The surface that the binder covers on the serine phosphatase RsbU of Turneriella parva is largely helical, with exposed aliphatic and aromatic side chains lying beside charged ones. The binder is an 81-residue minibinder that lays its β-strands against these helices.

The target sequence is: MCRVRKEFRAEKAAIPQVHDFVRSTLEANGVQGVSRDDLVLACDEAATNIVEHGFTGKSGMTNGDPHFILALNCRQNRVTATFFDSGAKFDPRTAALPDFRKNLAGERRGGYGVYMIRRLVDKIVYSARRRLNITRLVKEVSG

The starting binder sequence is: MVVRKRYTVRFDSDLPIVFARLNLMAKTGPLYRGPVELDGTTATSEIEIPEEEAREPEWTLTALALLEDGTVEAKRYKIRQ

Co-folded model of the target and the binder:
Amino acid sequence: MCRVRKEFRAEKAAIPQVHDFVRSTLEANGVQGVSRDDLVLACDEAATNIVEHGFTGKSGMTNGDPHFILALNCRQNRVTATFFDSGAKFDPRTAALPDFRKNLAGERRGGYGVYMIRRLVDKIVYSARRRLNITRLVKEVSG
Amino acid sequence: MVVRKRYTVRFDSDLPIVFARLNLMAKTGPLYRGPVELDGTTATSEIEIPEEEAREPEWTLTALALLEDGTVEAKRYKIRQ
């Protein structure tokens, strides 16, 4: 059982730090197997989305030093990873399936990470308030 | 200075790959990626690693492929050097 959280700068260097934080926390709490690995990969993709998507849009929104928080809640058969970020709104539950015509034309290059997240976790809960995105990734894990 | 490493992963599905990521990571530390070339059921990436970190003895390569039907296949490899 765990309830931990960590703050990260919204920069490329944070992505491997997220990976280490999630992997080491799950391992320390006896979470193993493909389900553990799937959640680690999903968190890597979610962190990548925040870093590359949420603050690099140059929409005029700047606070000097953007951050996000990742909270992990481990239960015997379930892990919840919750991301809190002040980036651009992005609901990962509504991403469309791949469209071959757009892919062939190169029009849809980015955003494929969301398909990875949707396939890697069992449930996504999303809410947005003014300038705060809250994305919760839920994974059933084998004990 | 960087070290370039090239990895090719063959996925089990016979469906074409729409998009793939090959993630390279030392046991503890940064995650590295590079451009991915797709060829049938394989994905190849050339990944650059800072020379100082390239000396790490053990790496994990995690490959994800989004297939035409929307399914995602994941493969994991432990690499010793």

All structures and effects here are computational: a prediction of the complex, not a laboratory assay, decides how each mutant is judged. Every mutant is made from the parent sequence, meaning the best design up to that point, and is compared with it.

At the outset, Val18 and Phe19 on the binder's second strand lie against a patch formed by target Phe100, Tyr112 and Met116. On the same strand, Arg21 pairs with target Glu45 and Met25 meets target His19. From the fifth strand, Thr62, Leu64 and Leu66 together cover target Leu41, Tyr112, Tyr115, Met116 and Leu120. On the sixth, Val72 rests against target Met116 and Arg119, while Arg76 forms salt bridges with target Asp37 and Asp38.

The first mutant carries A74G, on the binder's sixth strand, where Ala74 has no consistent contact with the target. After this edit, the binder is predicted to gain affinity over the parent sequence. Gly74 only grazes target Leu41, but the whole binder shifts. Its Leu31 now meets target Ile15, its Arg33 pairs with target Glu52 and its Leu64 reaches target Glu45, while its Arg76 gives up the bridge to target Asp37. Removing the methyl group probably helps by letting the binder settle differently. A74G is carried forward.

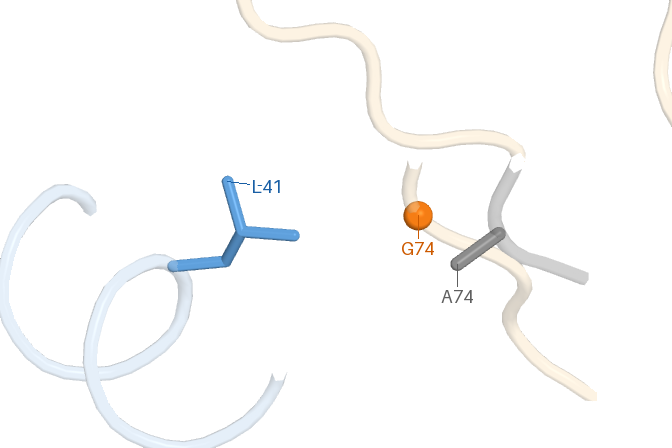
The A74G edit is shown with target Leu41, with the old side chain in gray, the new residue in orange and the target in blue. Each close-up shows one of several predicted models, with close polar atoms joined by dashes; the text goes by what most predictions agree on, which may be fewer bonds.

The edit L64K puts lysine on the fifth strand, where Leu64 lies against target Leu41, Glu45, Met116 and Leu120. Predicted binding with L64K worsens. The mutant has no reliable placement on the target, so its contacts cannot be read. A likely reason is the cost of burying a charge among mostly nonpolar neighbors, even with a glutamate nearby.

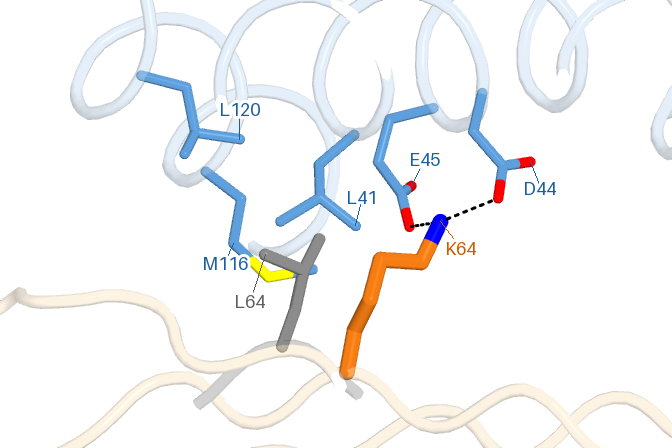
The L64K edit is shown with target Leu41, Asp44, Glu45, Met116 and Leu120.

On the sixth strand, V72L enlarges a valine that touches target Met116, Arg119 and Leu120. When V72L is put into the binder, computed affinity falls steeply, and no dependable bound arrangement emerges. Leucine is hydrophobic too, so shape is the probable cause: it reaches farther than valine and lacks the β-branching that suits a strand.

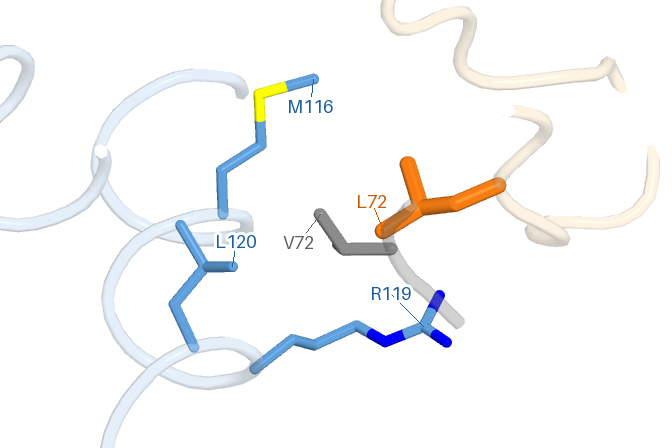
The V72L edit is shown with target Met116, Arg119 and Leu120.

The L64Y mutant places an aromatic ring where binder Leu64 meets target Leu41, Glu45, Met116 and Leu120. After this edit, the binder is expected to show a large loss in affinity. Its position on the target becomes uncertain. The rigid ring may be too bulky for the space, and its hydroxyl would need a hydrogen-bonding partner if buried.

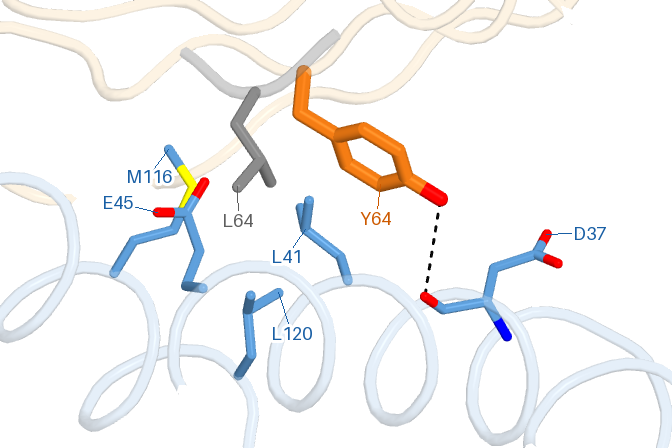
The L64Y edit is shown with target Asp37, Leu41, Glu45, Met116 and Leu120.

Next to it on the fifth strand, A63F replaces an alanine that only brushes target Leu41. Modelled binding with A63F worsens greatly, and the complex cannot be placed with confidence. Side chains alternate between the faces of a strand, so residue 63 probably points into the binder, where phenylalanine could disturb the fold supporting the interface.

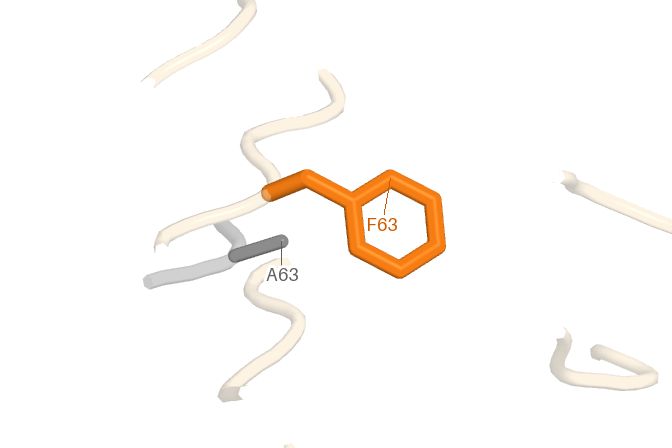
The A63F edit is shown, with no target residue close enough to be drawn.

The edit T28P lies in a binder loop, where Thr28 makes no lasting contact with the target. When T28P is introduced, predicted affinity rises. Pro28 makes no lasting contact either, so contacts do not explain the gain. Proline restricts backbone rotation and may hold the loop in a shape suited to binding. T28P joins A74G in the parent sequence.

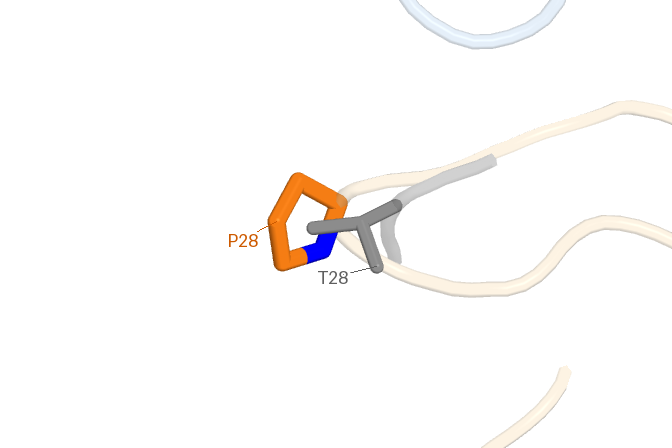
The T28P edit is shown, with no target residue close enough to be drawn.

The G74K mutant adds a long, positive side chain to the sixth strand, where Gly74 lightly touches target Leu41. After G74K, the binder shows a large predicted loss in affinity. Lys74 lies against target Asp38 and forms a salt bridge with it, but binder Arg21 and Leu64 no longer pack against target Glu45, and binder Val72 leaves target Leu120. Since glycine also outperforms alanine, bulk here probably hinders close seating, at a cost the new ion pair does not repay.

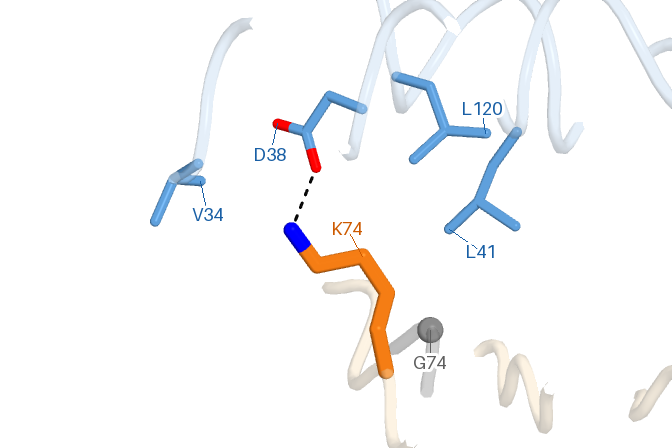
The G74K edit is shown with target Val34, Asp38, Leu41 and Leu120.

L64K is now made in the parent sequence containing Pro28, whose Leu64 still contacts target Leu41, Glu45, Met116 and Leu120. Computed binding with L64K worsens sharply. Once more there is no trustworthy bound structure. The loop edit appears to do nothing to make a charge acceptable in this largely hydrophobic site.

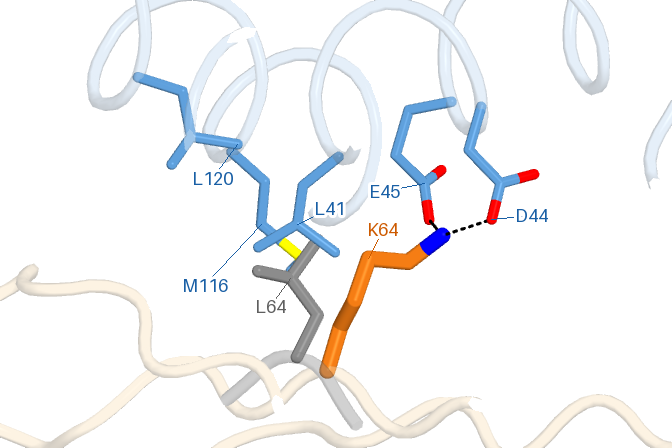
The L64K edit in the Pro28 binder is shown with target Leu41, Asp44, Glu45, Met116 and Leu120.

The edit R33N exchanges a binder loop arginine, salt-bridged to target Glu52, for a shorter, neutral amide. When R33N is put into the binder, expected affinity falls. Asn33 makes only glancing contact with target Lys12, although binder Pro30 now rests on target Ala13. The lost ion pair is the likely cause, as asparagine has neither the charge nor the reach of arginine.

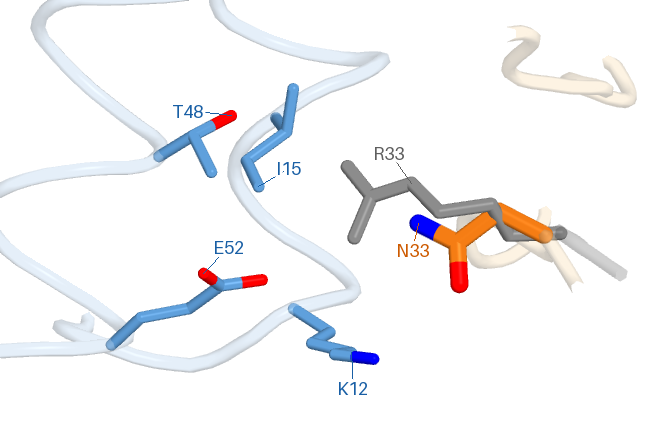
The R33N edit is shown with target Lys12, Ile15, Thr48 and Glu52.

Nearby in the loop, L31S replaces a leucine lying across target Lys12, Ile15 and Pro16. After this edit, the binder is predicted to lose affinity relative to the parent sequence. Ser31 forms a hydrogen bond to target His19, while binder Arg76 loses its own bond to that histidine. The mutant seems to trade one polar contact for another while giving up useful nonpolar packing.

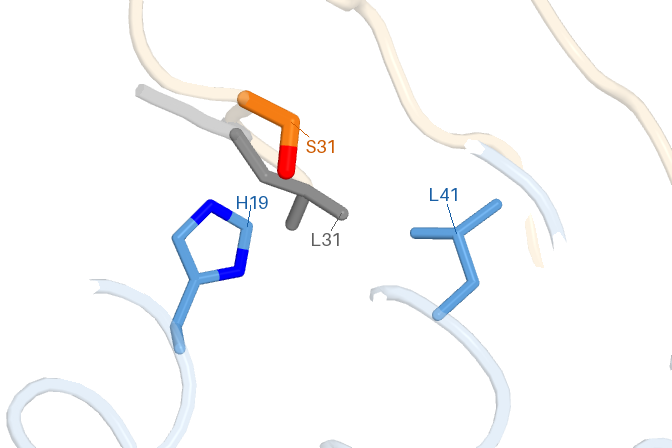
The L31S edit is shown with target His19 and Leu41, with the old binder superimposed on the new pose.

The P28S mutant puts serine in place of binder Pro28, a loop residue with no stable target contact. Predicted binding with P28S worsens. Serine likewise finds no steady partner, so contacts again offer no explanation. Proline is now favored over both threonine and serine, which fits the idea that its constrained backbone is what matters.

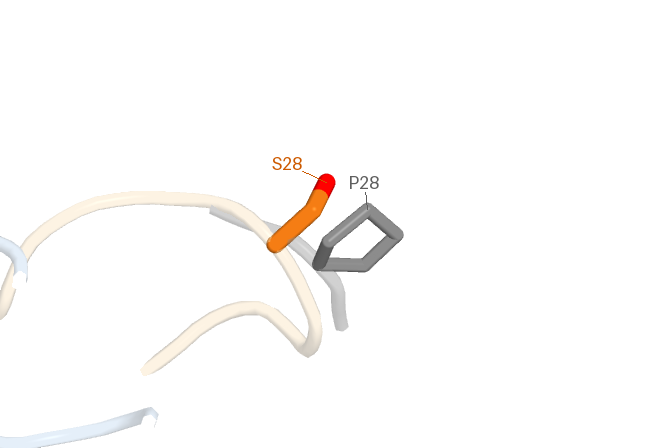
The P28S edit is shown, with no target residue close enough to be drawn.

The edit L31P introduces proline where binder Leu31 covers target Lys12, Ile15 and Pro16. With L31P in the binder, modelled affinity holds. Pro31 keeps the same partners. In addition, binder Lys27 meets target Gln17 and pairs with target Asp20, and binder Pro30 touches target Lys12, though without a clear net benefit. Taken with the serine mutant, this suggests that position 31 needs nonpolar contact more than leucine in particular. The parent sequence keeps Leu31.

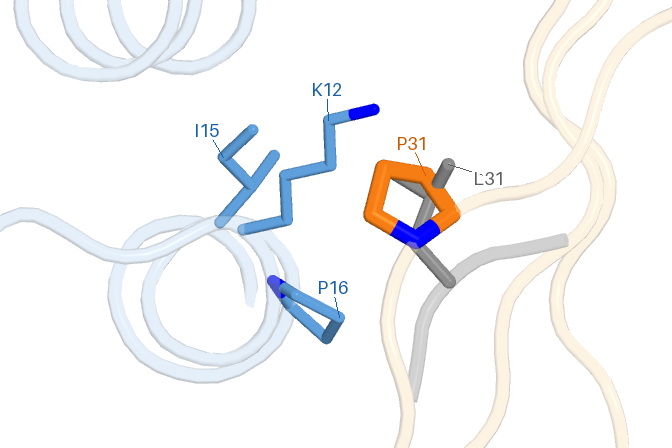
The L31P edit is shown with target Lys12, Ile15 and Pro16.

The V72A mutant shortens the sixth-strand valine that sits against target Met116, Arg119 and Leu120. After V72A, the binder shows a large loss in computed affinity. Ala72 scarcely reaches target Met116 and Arg119, and binder Leu64 loses its packing against target Leu41. With both alanine and leucine strongly disfavored, the site appears closely matched to the size and shape of valine.

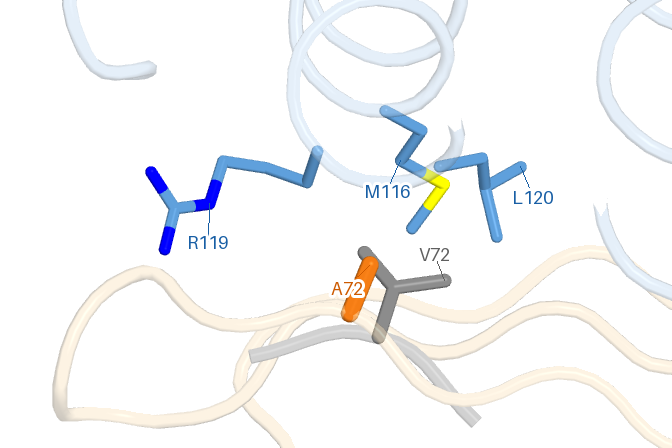
The V72A edit is shown with target Met116, Arg119 and Leu120.

Farther along that strand, R76I replaces an arginine that now hydrogen-bonds to target His19 and lies against target Arg23, a residue of like charge. Predicted binding with R76I improves greatly. Ile76 nestles among target His19, Asp37, Val40 and Leu41. Elsewhere, binder Thr60 gains contact with target His19, binder Leu66 leaves target Met116, and binder Lys78 comes near target Arg23. The gain probably comes from fitting a nonpolar, β-branched residue to this patch. Relief of repulsion may contribute, though Lys78 keeps a positive charge in the area. R76I is carried forward with A74G and T28P.

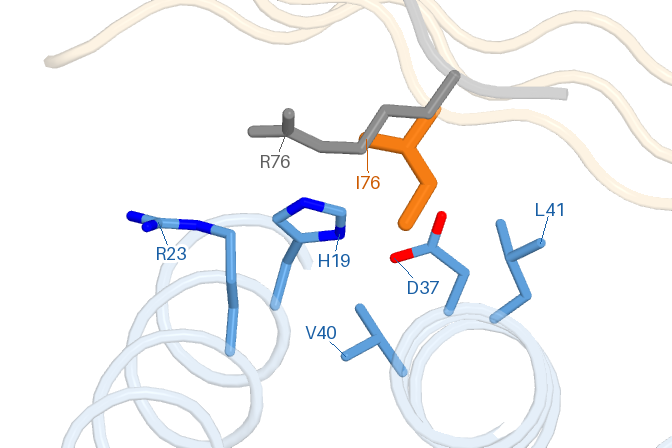
The R76I edit is shown with target His19, Arg23, Asp37, Val40 and Leu41.

The edit E68N removes a negative charge from a binder loop, where Glu68 has no regular partner on the target. When E68N is introduced, expected affinity stays about the same. Asn68 just skims target Phe100, and the position is probably too peripheral for this exchange to matter. The edit is not retained.

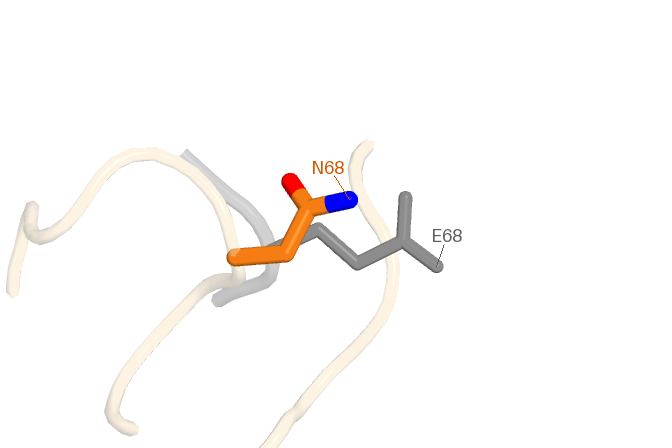
The E68N edit is shown, with no target residue close enough to be drawn.

On the second strand, N23R replaces an asparagine in marginal contact with target Glu45. After N23R, the binder's predicted affinity is on a par with that of the parent sequence. The new arginine forms a salt bridge with target Glu45, and both packs against and hydrogen-bonds to target Thr48. These contacts may only offset the cost of desolvating and ordering a long side chain, especially as binder Arg21 already pairs with that glutamate. Asn23 stays.

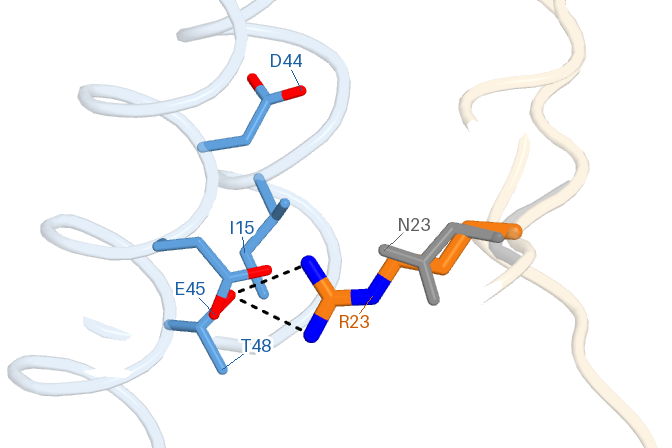
The N23R edit is shown with target Ile15, Asp44, Glu45 and Thr48.

The T71S mutant removes a methyl group from a sixth-strand threonine that grazes target Arg119. Computed binding with T71S holds. Ser71 makes the same faint contact, suggesting that the methyl adds little to the interface. The parent sequence is unchanged.

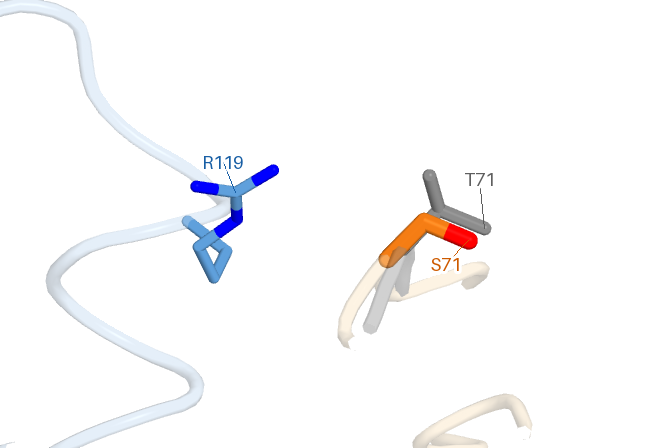
The T71S edit is shown with target Arg119.

The edit L64F sets a nonpolar ring where binder Leu64 packs against target Leu41, Glu45, Met116 and Leu120. When L64F is put into the binder, predicted affinity falls. Phe64 keeps target Glu45 and Met116 but loses target Leu41 and Leu120. Together with the lysine and tyrosine mutants, this suggests that the site selects for leucine's branched shape as well as its hydrophobicity.

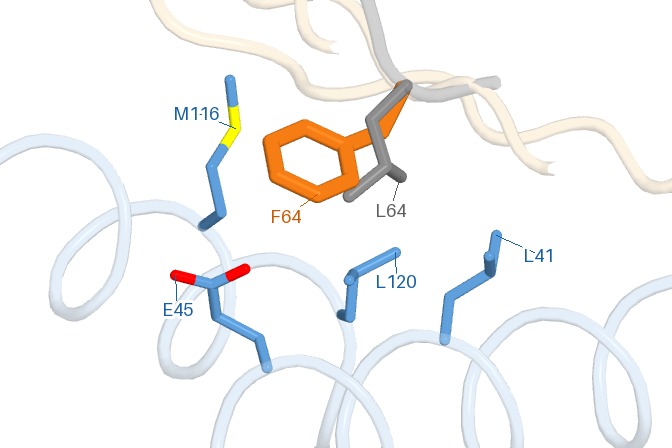
The L64F edit is shown with target Leu41, Glu45, Met116 and Leu120.

The best design overall combines T28P, A74G and R76I. It is predicted to bind far better than the starting binder, and its interface is modelled with confidence.

Its sequence is: MVVRKRYTVRFDSDLPIVFARLNLMAKPGPLYRGPVELDGTTATSEIEIPEEEAREPEWTLTALALLEDGTVEGKIYKIRQ

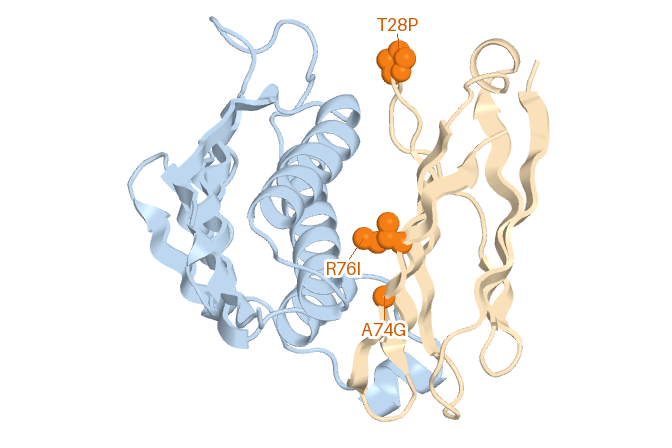
The final complex is shown with the target in pale blue, the binder in pale orange and the residues changed by T28P, A74G and R76I as orange spheres.

Against RsbU, the predictions favor closely fitted aliphatic side chains on the binder's strands. Leu64 and Val72 cover the patch around target Met116 and Leu120, and Ile76 covers the one around target His19, Val40 and Leu41. Glycine at binder position 74 appears to let these strands seat well. Binder Phe19 and Leu66 extend the nonpolar contact to target Tyr112, and binder Arg21 pairs with target Glu45, although no mutant tests these positions. In the binder's loop, the predictions favor proline at 28, leucine or proline at 31 to meet target Ile15, and arginine at 33 to reach target Glu52.

They disfavor lysine or aromatic rings at binder position 64, a larger or smaller replacement for Val72, bulk at 63 or 74, a small polar residue at 31, and arginine at 76 beside target Arg23. Added salt bridges and hydrogen bonds do not by themselves raise predicted affinity, and are best avoided where they come at the expense of nonpolar packing.